# Minibinder variants against a cupin domain-containing protein

The target is a cupin domain-containing protein from Alphaproteobacteria.

Target sequence: MTRRNAALALGVLATTAFGPVLAGAQAKSPAVTVTTLFSGTETAAGQPITLPSGPVRLVVSEYVIPPGSVLPVHRHPYARYGYVQAGRLKITNVQTGLAKVFGPGDVIVEMINVWHSATPVGTATVRLLVFDQLPPGGVATELRH

Starting binder sequence: DDDDFDIDDLDYEDDPEGVLFDRKFAYFVLAMLIISFRANGMSYDEAYREAKRIVRMFYDRHQRRVAQ

The two are predicted to dock like this:
């Protein structure tokens, strides 16, 4: 056994969901646990989430954002989703001035065609996995100057 | 065979450097891949199998980072 993984993953998810909470298990079987991992209908700017209509060029990227760096004002013309694996990222909608901080375990449903900037919060490097669902030939990010 | 592994059986032990690879992350990656492959006309079964393969690839890469 070459993995460092002897103690995890019994196949039982014991976590409790804090969003919509479902009633407990039915009788006669082990307790059924339902954990909501994500629930949402809108982007970070309140726009409805829409599914891509093919063809889709999927781009998956790792972002490593050191403390003190700044993601300058930019926008995404197409669907982008992020998952924060480390650190905390403050995303500011520059059109409204509203900001939200995303930390480890958070899903970021990126705003579409809305100018925003982002900065790490605190001393930890931010690590994201980012999915872009682009049309062929599409560009994920447009910088503003 | 090897492609029939269960996502729930991956080792979700915390990285000493705090880089999260938890069950939520694995299922998020799986869902995003399936949605994208389905949009391109792949059947659900093919999309699921390919998405699992990619989740495993991300897991293996994560494990190599932790081992360093």
């Amino acid at each position: 056994m070459t993995r460092r993984n002897a103690a995890l993953a019994l196949g039982v998810l014991a976590t409790t969901a804090f969003g919509p909470v479902l009633a407990g298990a039915q009788a006669k079987s082990p307790a059924v646990t339902v954990t909501t991992l994500f629930s949402g209908t809108e982007t970070a700017a309140g726009q409805p989430i829409t599914l891509p209509s093919g063809p889709v060029r999927l781009v998956v990227s790792e972002y490593v954002i050191p403390p003190g760096s700044v993601l300058p004002v930019h926008r995404h013309p197409y669907a982008r989703y992020g998952y924060v694996q480390a650190g905390r990222l403050k995303i500011t909608n520059v059109q409204t001035g509203l900001a939200k901080v995303f930390g480890p375990g958070d899903v970021i449903v990126e705003m579409i065609n809305v100018w925003h900037s982002a900065t790490p919060v605190g001393t930890a490097t931010v690590r994201l996995l980012v999915f872009d669902q682009l049309p062929p030939g599409g560009v994920a990010t447009e910088l503003r100057h | 065979d090897d492609d029939d592994f269960d996502i729930d059986d991956l080792d979700y032990e915390d990285d000493p450097e705090g880089v999260l690879f938890d069950r939520k992350f694995a299922y998020f990656v799986l869902a995003m891949l399936i949605i994208s492959f389905r949009a391109n006309g792949m059947s659900y079964d093919e999309a699921y199998r390919e998405a699992k393969r990619i989740v495993r690839m991300f897991y293996d890469r994560h494990q190599r980072r932790v081992a360093q």

All structures and binding outcomes described here came from computational prediction, not from experiment.

## The first helix and the target's strands

The first mutant, D9Q+V29I, had stronger predicted binding than the starting design. In the binder's first helix, V29 had rested against target F131. Isoleucine, one carbon larger, kept that contact and also reached target L129, while the pose shifted and binder F58 left target V60. Loop position 9 made no lasting contact with either side chain. Fuller coverage of a hydrophobic patch is a plausible explanation, though the swaps were not tested separately. Both were carried forward, and this design became the baseline.

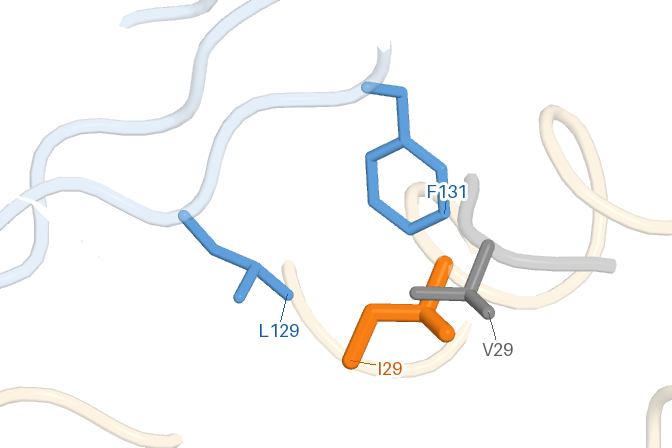
V29I beside target L129 and F131, with the old side chain in gray, the new one in orange and target residues in blue. Each close-up shows one of several predicted models, with close polar atoms joined by dashes; some don't hold up in repeat predictions, and the text doesn't count them.

M32V+Y44W was strongly disfavored by the calculation, which could no longer place the binder reliably. Binder M32 had lain against target Y81 and F131, whereas Y44, in the second helix, had no persistent target contact. A short, branched valine may not reach rings that flexible methionine can, but the bulky tryptophan could also have contributed.

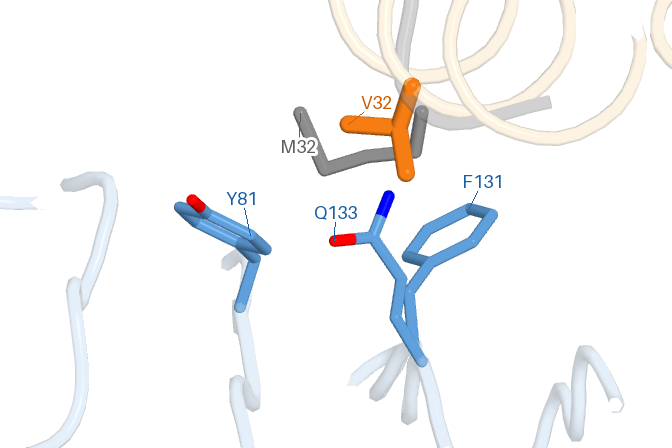
M32V with target Y81, F131 and Q133.

With E17R+F28A, predicted binding was far weaker, and no dependable pose emerged. Binder F28 had occupied a largely hydrophobic surface formed by target Y81, G82, Y83, V107 and F131, which alanine's methyl group could hardly cover. In the baseline, the binder's loop residue E17 formed a salt bridge with target R127, so arginine would also replace attraction with repulsion.

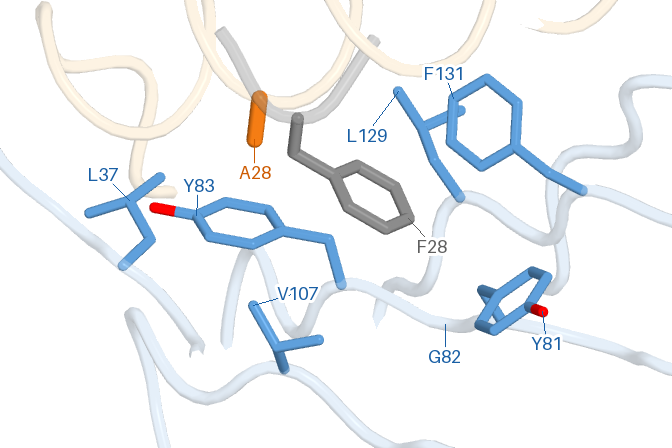
F28A among target residues including Y81, Y83, V107 and F131.

## The start of the first helix

K24F+A39K was expected to reduce affinity sharply, and its binding mode was unresolved. Binder K24 had hydrogen-bonded to the backbone of target L37 and G105 while lying against target L37 and Y83. A phenylalanine side chain cannot donate such bonds. Farther along the helix, lysine may have crowded the spot where little A39 had met target P52.

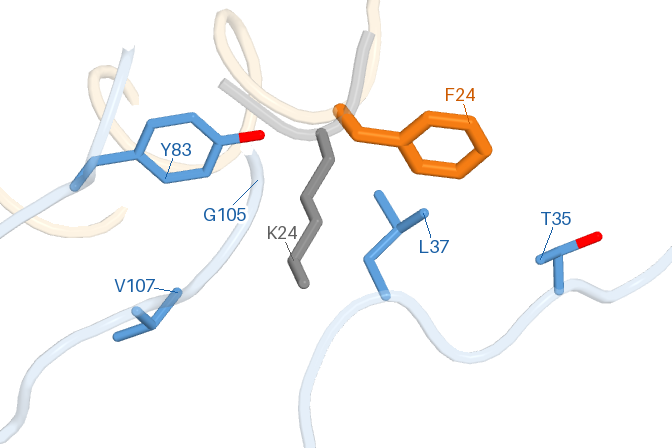
K24F overlaid on the baseline pose, near target L37, Y83 and G105.

The modelled interaction also became much weaker with K24Q+F25E, which yielded no trustworthy complex. Glutamine is shorter than lysine and lacks its charged tip. Binder F25 had nestled against target Y83, Q85 and L129, and glutamate would put a charge on that mostly nonpolar surface, probably at a cost in lost hydration.

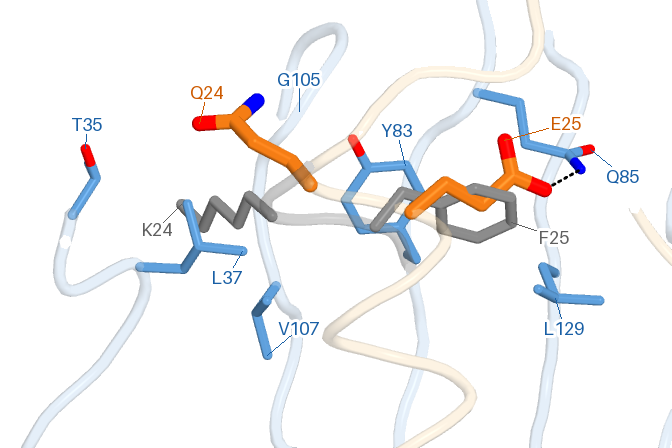
K24Q and F25E with target residues including L37, Y83, Q85 and L129.

For E17D+K24R, the modelled interface deteriorated greatly, although both charges were preserved. The shorter binder D17 lost the salt bridge to target R127. Binder R24 still touched target L37, but gave up the backbone hydrogen bonds and the contact with target Y83. The pose moved, and binder Y27 left target L37. Length and geometry seemed to matter beyond charge alone.

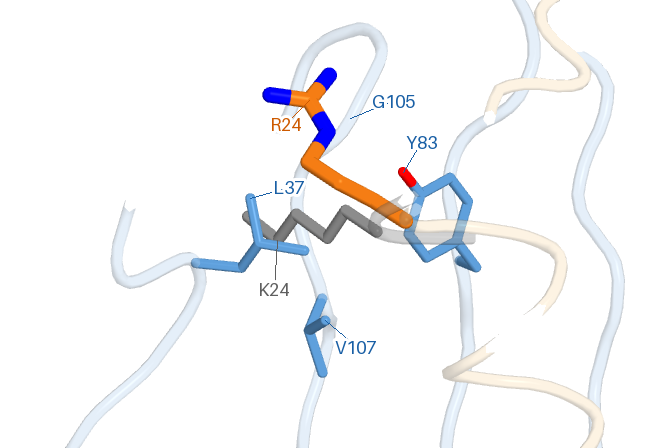
K24R beside target L37, Y83, G105 and V107.

## Along the helical face

Predicted binding fell steeply with L33F+S36L, leaving the binder's position uncertain. Binder L33 had touched target F131, and S36 had sat against target L58 while hydrogen-bonding to target Q133. Leucine removes the serine hydroxyl, and both swaps add bulk that a close-fitting surface may not accommodate.

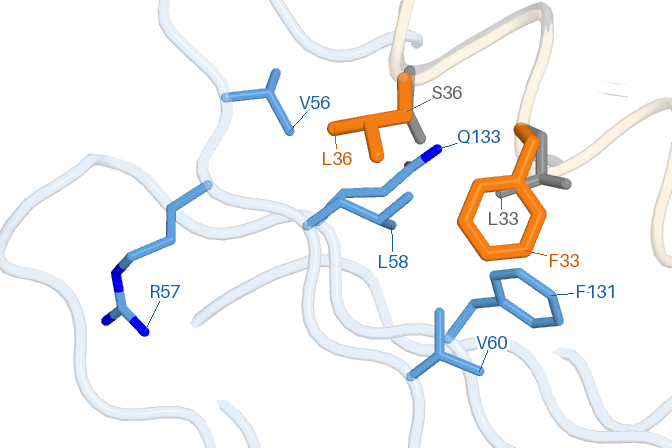
S36L and L33F overlaid on the baseline pose, near target L58, F131 and Q133.

The calculation strongly disfavored F21N+I29M and offered no reliable pose for it. Binder I29 had bridged target L129 and F131. Methionine is also hydrophobic, but it may fit less snugly than branched valine or isoleucine. Binder F21 had no consistent target contact, although replacing it might have altered the loop's shape.

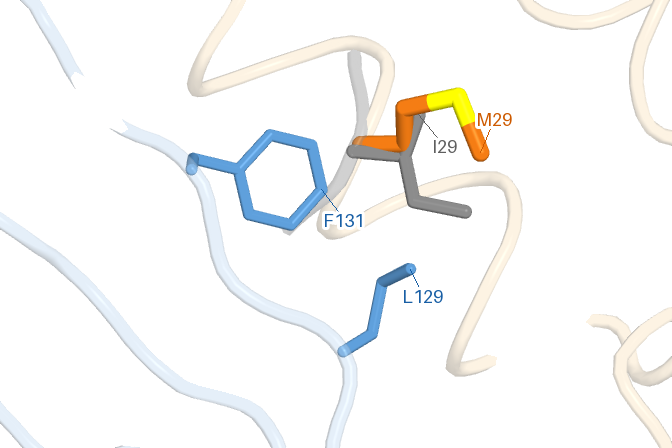
I29M with target L129 and F131.

F25Y+F58H gave far weaker predicted binding, again without a settled complex. Binder F25 and the second helix's F58 had both contacted target L129. Tyrosine adds a hydroxyl and histidine brings ring nitrogens, so both swaps introduced polar atoms near a leucine that cannot hydrogen-bond through its side chain. As with F25E, polarity may have been the difficulty.

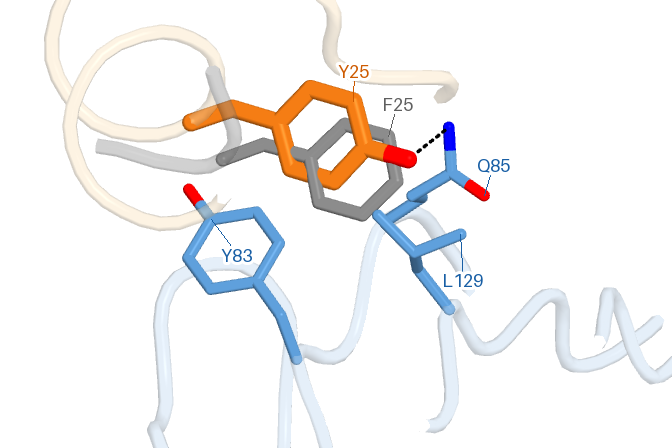
F25Y beside target Y83, Q85 and L129.

## Peripheral positions and the aromatic patch

F37V+D45N was expected to reduce affinity, though less drastically. Binder F37 had only grazed target L58, and valine made no regular contact, nor did either residue at binder position 45. In the shifted pose, binder I35 left target P52, binder A39 gained target V56, and binder F58 gained target E62 and Q85. These mixed changes did not clearly explain the decline.

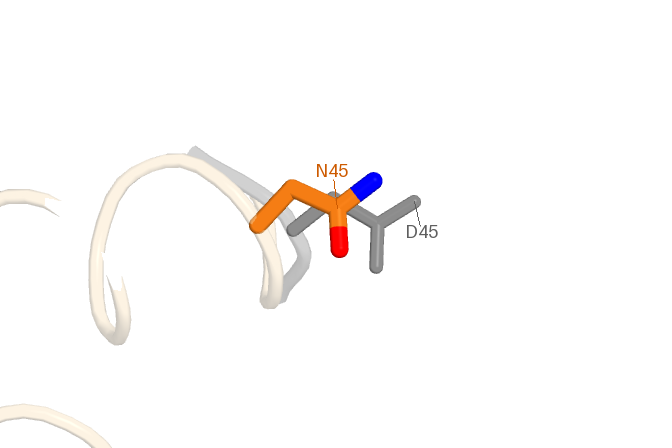
D45N with the baseline binder overlaid on the new pose and no target residue near enough to draw.

The modelled interface deteriorated severely with L20N+F28H, for which no credible pose was found. Binder L20 had hydrogen-bonded through its backbone to target Q85 and lain against target Q85 and P104. Asparagine retains those backbone groups but offers less nonpolar surface. Histidine kept a ring at binder position 28, though a smaller, more polar one that probably suited the patch around target Y81 and F131 less well.

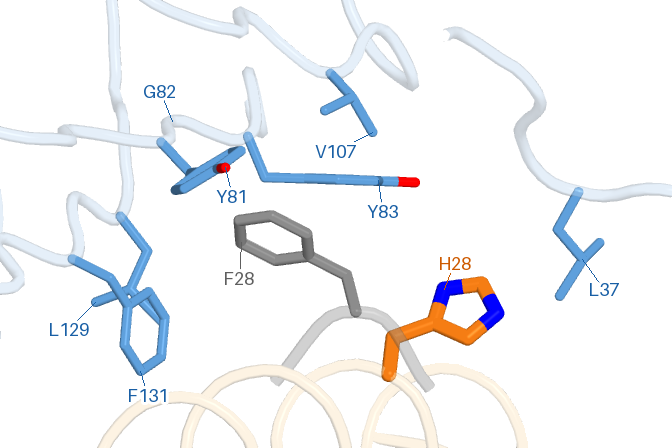
F28H overlaid on the baseline pose, among target Y81, Y83, V107 and F131.

F28L+N40D likewise made the modelled interaction much weaker and left the docking unresolved. Leucine kept binder position 28 hydrophobic but lacked phenylalanine's broad, flat face. Binder N40 had touched target P55 and V56 and hydrogen-bonded to the V56 backbone, and aspartate lacks its amide donor. The alanine, histidine and leucine results all fit a preference for F28, although each came with another swap.

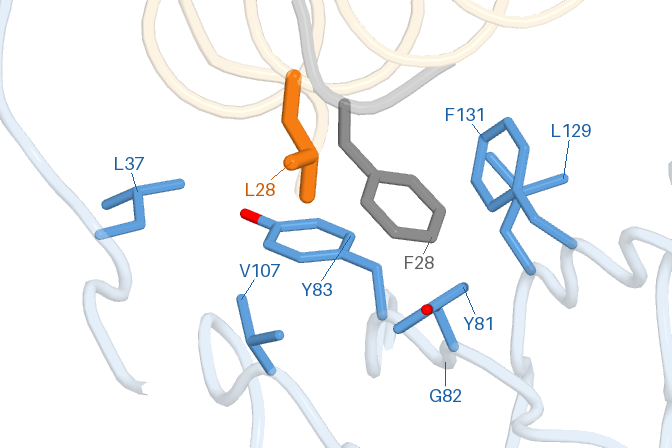
F28L among target Y81, Y83, V107 and F131.

## Position 24 and the target's backbone

Predicted binding was far weaker for K24N+F58M, with no well-defined pose. Asparagine was probably too short to reproduce binder K24's bonds to the backbone of target L37 and G105. Methionine also replaced binder F58's rigid ring with a flexible chain beside target L129.

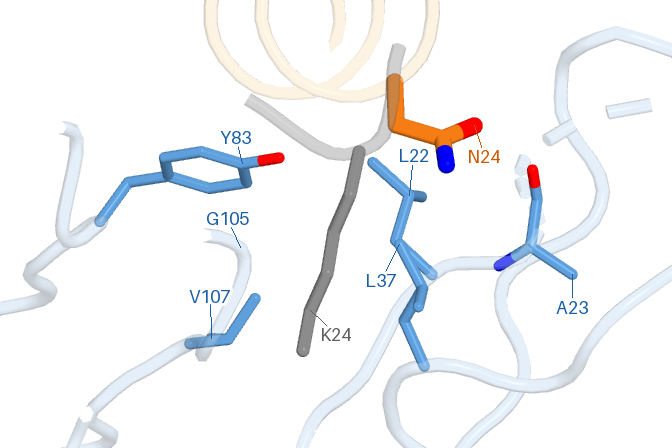
K24N with target residues including L37, Y83 and G105.

K24Q+I35V was heavily disfavored by the calculation. Binder Q24 retained contact with target L37 but lost target Y83 and the backbone bonds. Binder I35 had rested on target P52, whereas the smaller valine only brushed target L51, P52 and Q133. As the pose shifted, binder Y27 left target L37, binder F58 regained target V60, and binder R65 approached the similarly charged target R127.

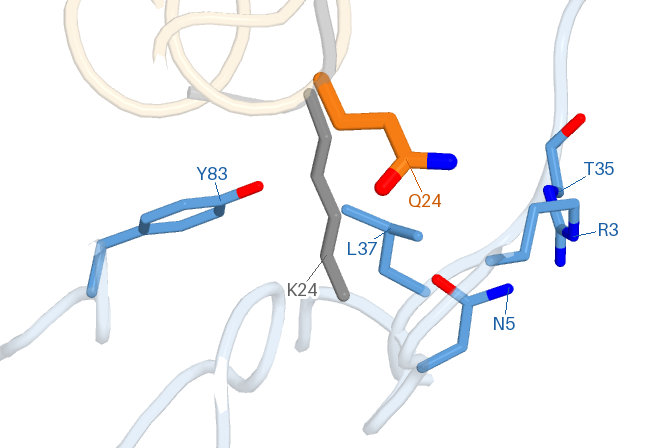
K24Q with the baseline binder overlaid on the new pose, near target residues including T35, L37 and Y83.

A large loss of affinity was also expected for K24R+Q63K. Binder R24 kept contact with target L37 and Y83, yet again lacked the backbone bonds, and binder position 63 stayed out of regular contact. The pose changed, separating binder I35 from target P52 and bringing binder R65 near target R127. Every position 24 variant with an interpretable pose had lost those bonds, suggesting that lysine's reach and compact charged tip suited this site.

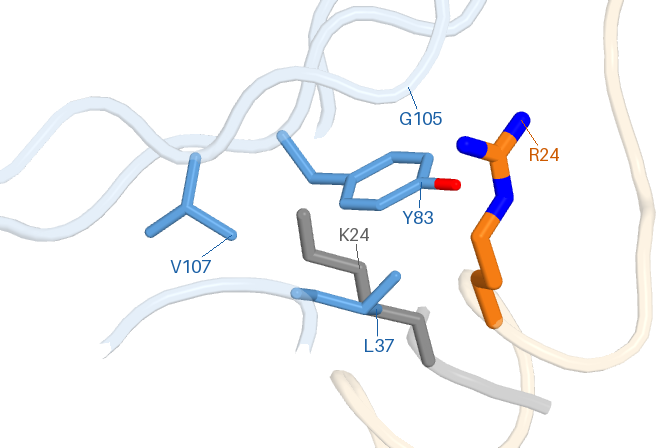
K24R near target L37, Y83, G105 and V107.

## The loop and the two helices

With E17P+S36T, the modelled interaction weakened greatly and no reliable arrangement remained. Proline removed the binder's charge partner for target R127 and would constrain the loop. Threonine kept a hydroxyl at binder position 36, but its extra methyl may have crowded target L58 or Q133, as leucine may have done.

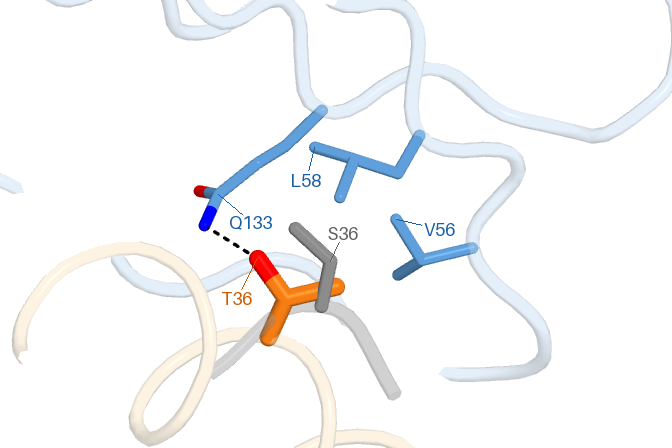
S36T with target V56, L58 and Q133.

Y44A+R65K was expected to enhance affinity. Neither tyrosine nor alanine at binder position 44 held a target contact, and binder R65's faint contact with target E62 disappeared with lysine. The pose shifted, but the contacts did not explain the gain. Alanine's preference for helices might have helped, though neither swap can be credited alone. Both were kept in the new baseline.

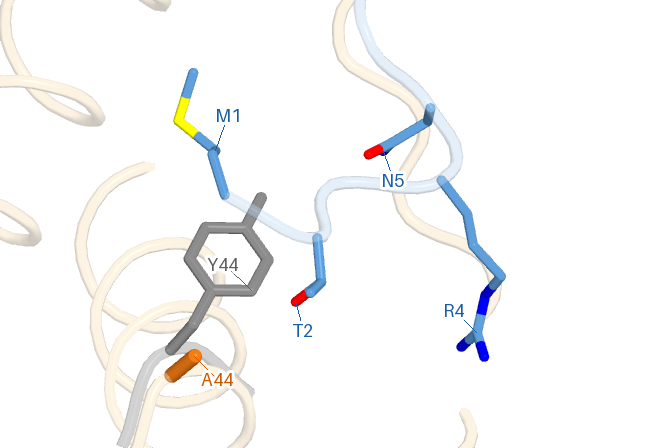
Y44A with target M1, T2, R4 and N5.

Against that baseline, V19E+F21H had far weaker predicted binding and could not be placed with confidence. Binder V19 had lain against target Q85, which binder F21 touched only lightly. Both swaps made the loop more polar and may have unsettled the intervening L20, whose backbone bonded to target Q85.

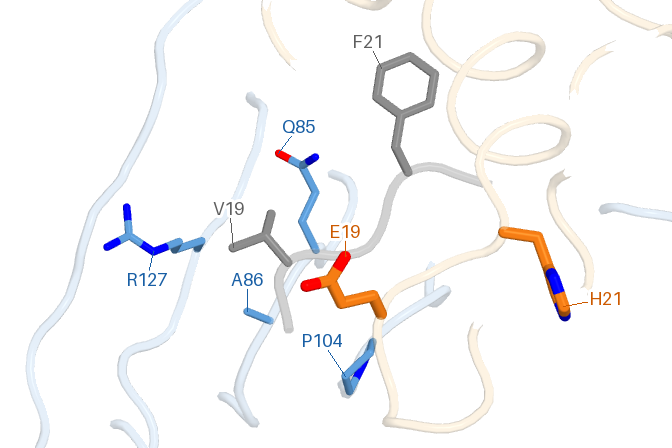
V19E and F21H overlaid on the baseline pose, near target Q85, A86, P104 and R127.

## What the predictions favor at this interface

The best design overall carried D9Q+V29I+Y44A+R65K. Its predicted binding was far stronger than that of the starting design, and its interface was modelled with confidence.

Final binder sequence: DDDDFDIDQLDYEDDPEGVLFDRKFAYFILAMLIISFRANGMSADEAYREAKRIVRMFYDRHQRKVAQ

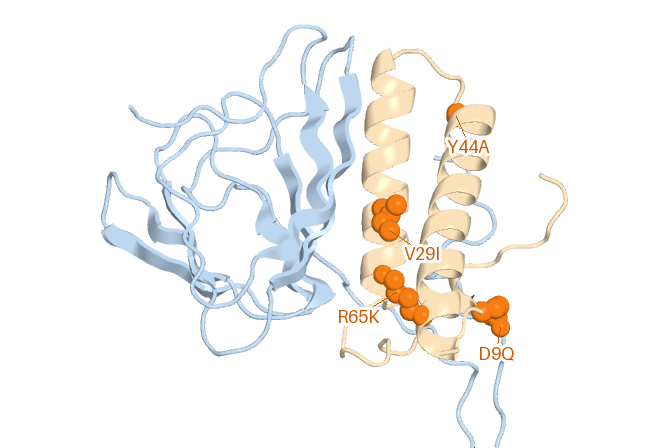
The final complex, with the target in pale blue, the binder in pale orange and side chains that differ from the start as orange spheres.

Because swaps always came in pairs, preferences at single positions remain inferences. The predictions favor a hydrophobic binder face over target Y81, Y83, V107, L129 and F131. It uses phenylalanine at positions 25, 28 and 58, branched isoleucine at 29, long methionine at 32 and leucine at 33. Binder I35 and small A39 meet target P52, while nonpolar V19 and L20 lie against target Q85.

Around that face, the predictions favor precisely sized polar side chains on the binder: K24 for the backbone of target L37 and G105, S36 for target Q133, N40 for the backbone of target V56, and E17 for target R127. The final model also retains hydrogen bonds from binder L20 to target Q85 and from binder D22 to target Y83, plus a salt bridge from binder R61 to target E62, although D22 and R61 were never varied.

The calculations argue against shrinking the central hydrophobic residues or making them polar, adding bulk at binder positions 33, 36 and 39, and assuming that a similar side chain can stand in for K24 or E17.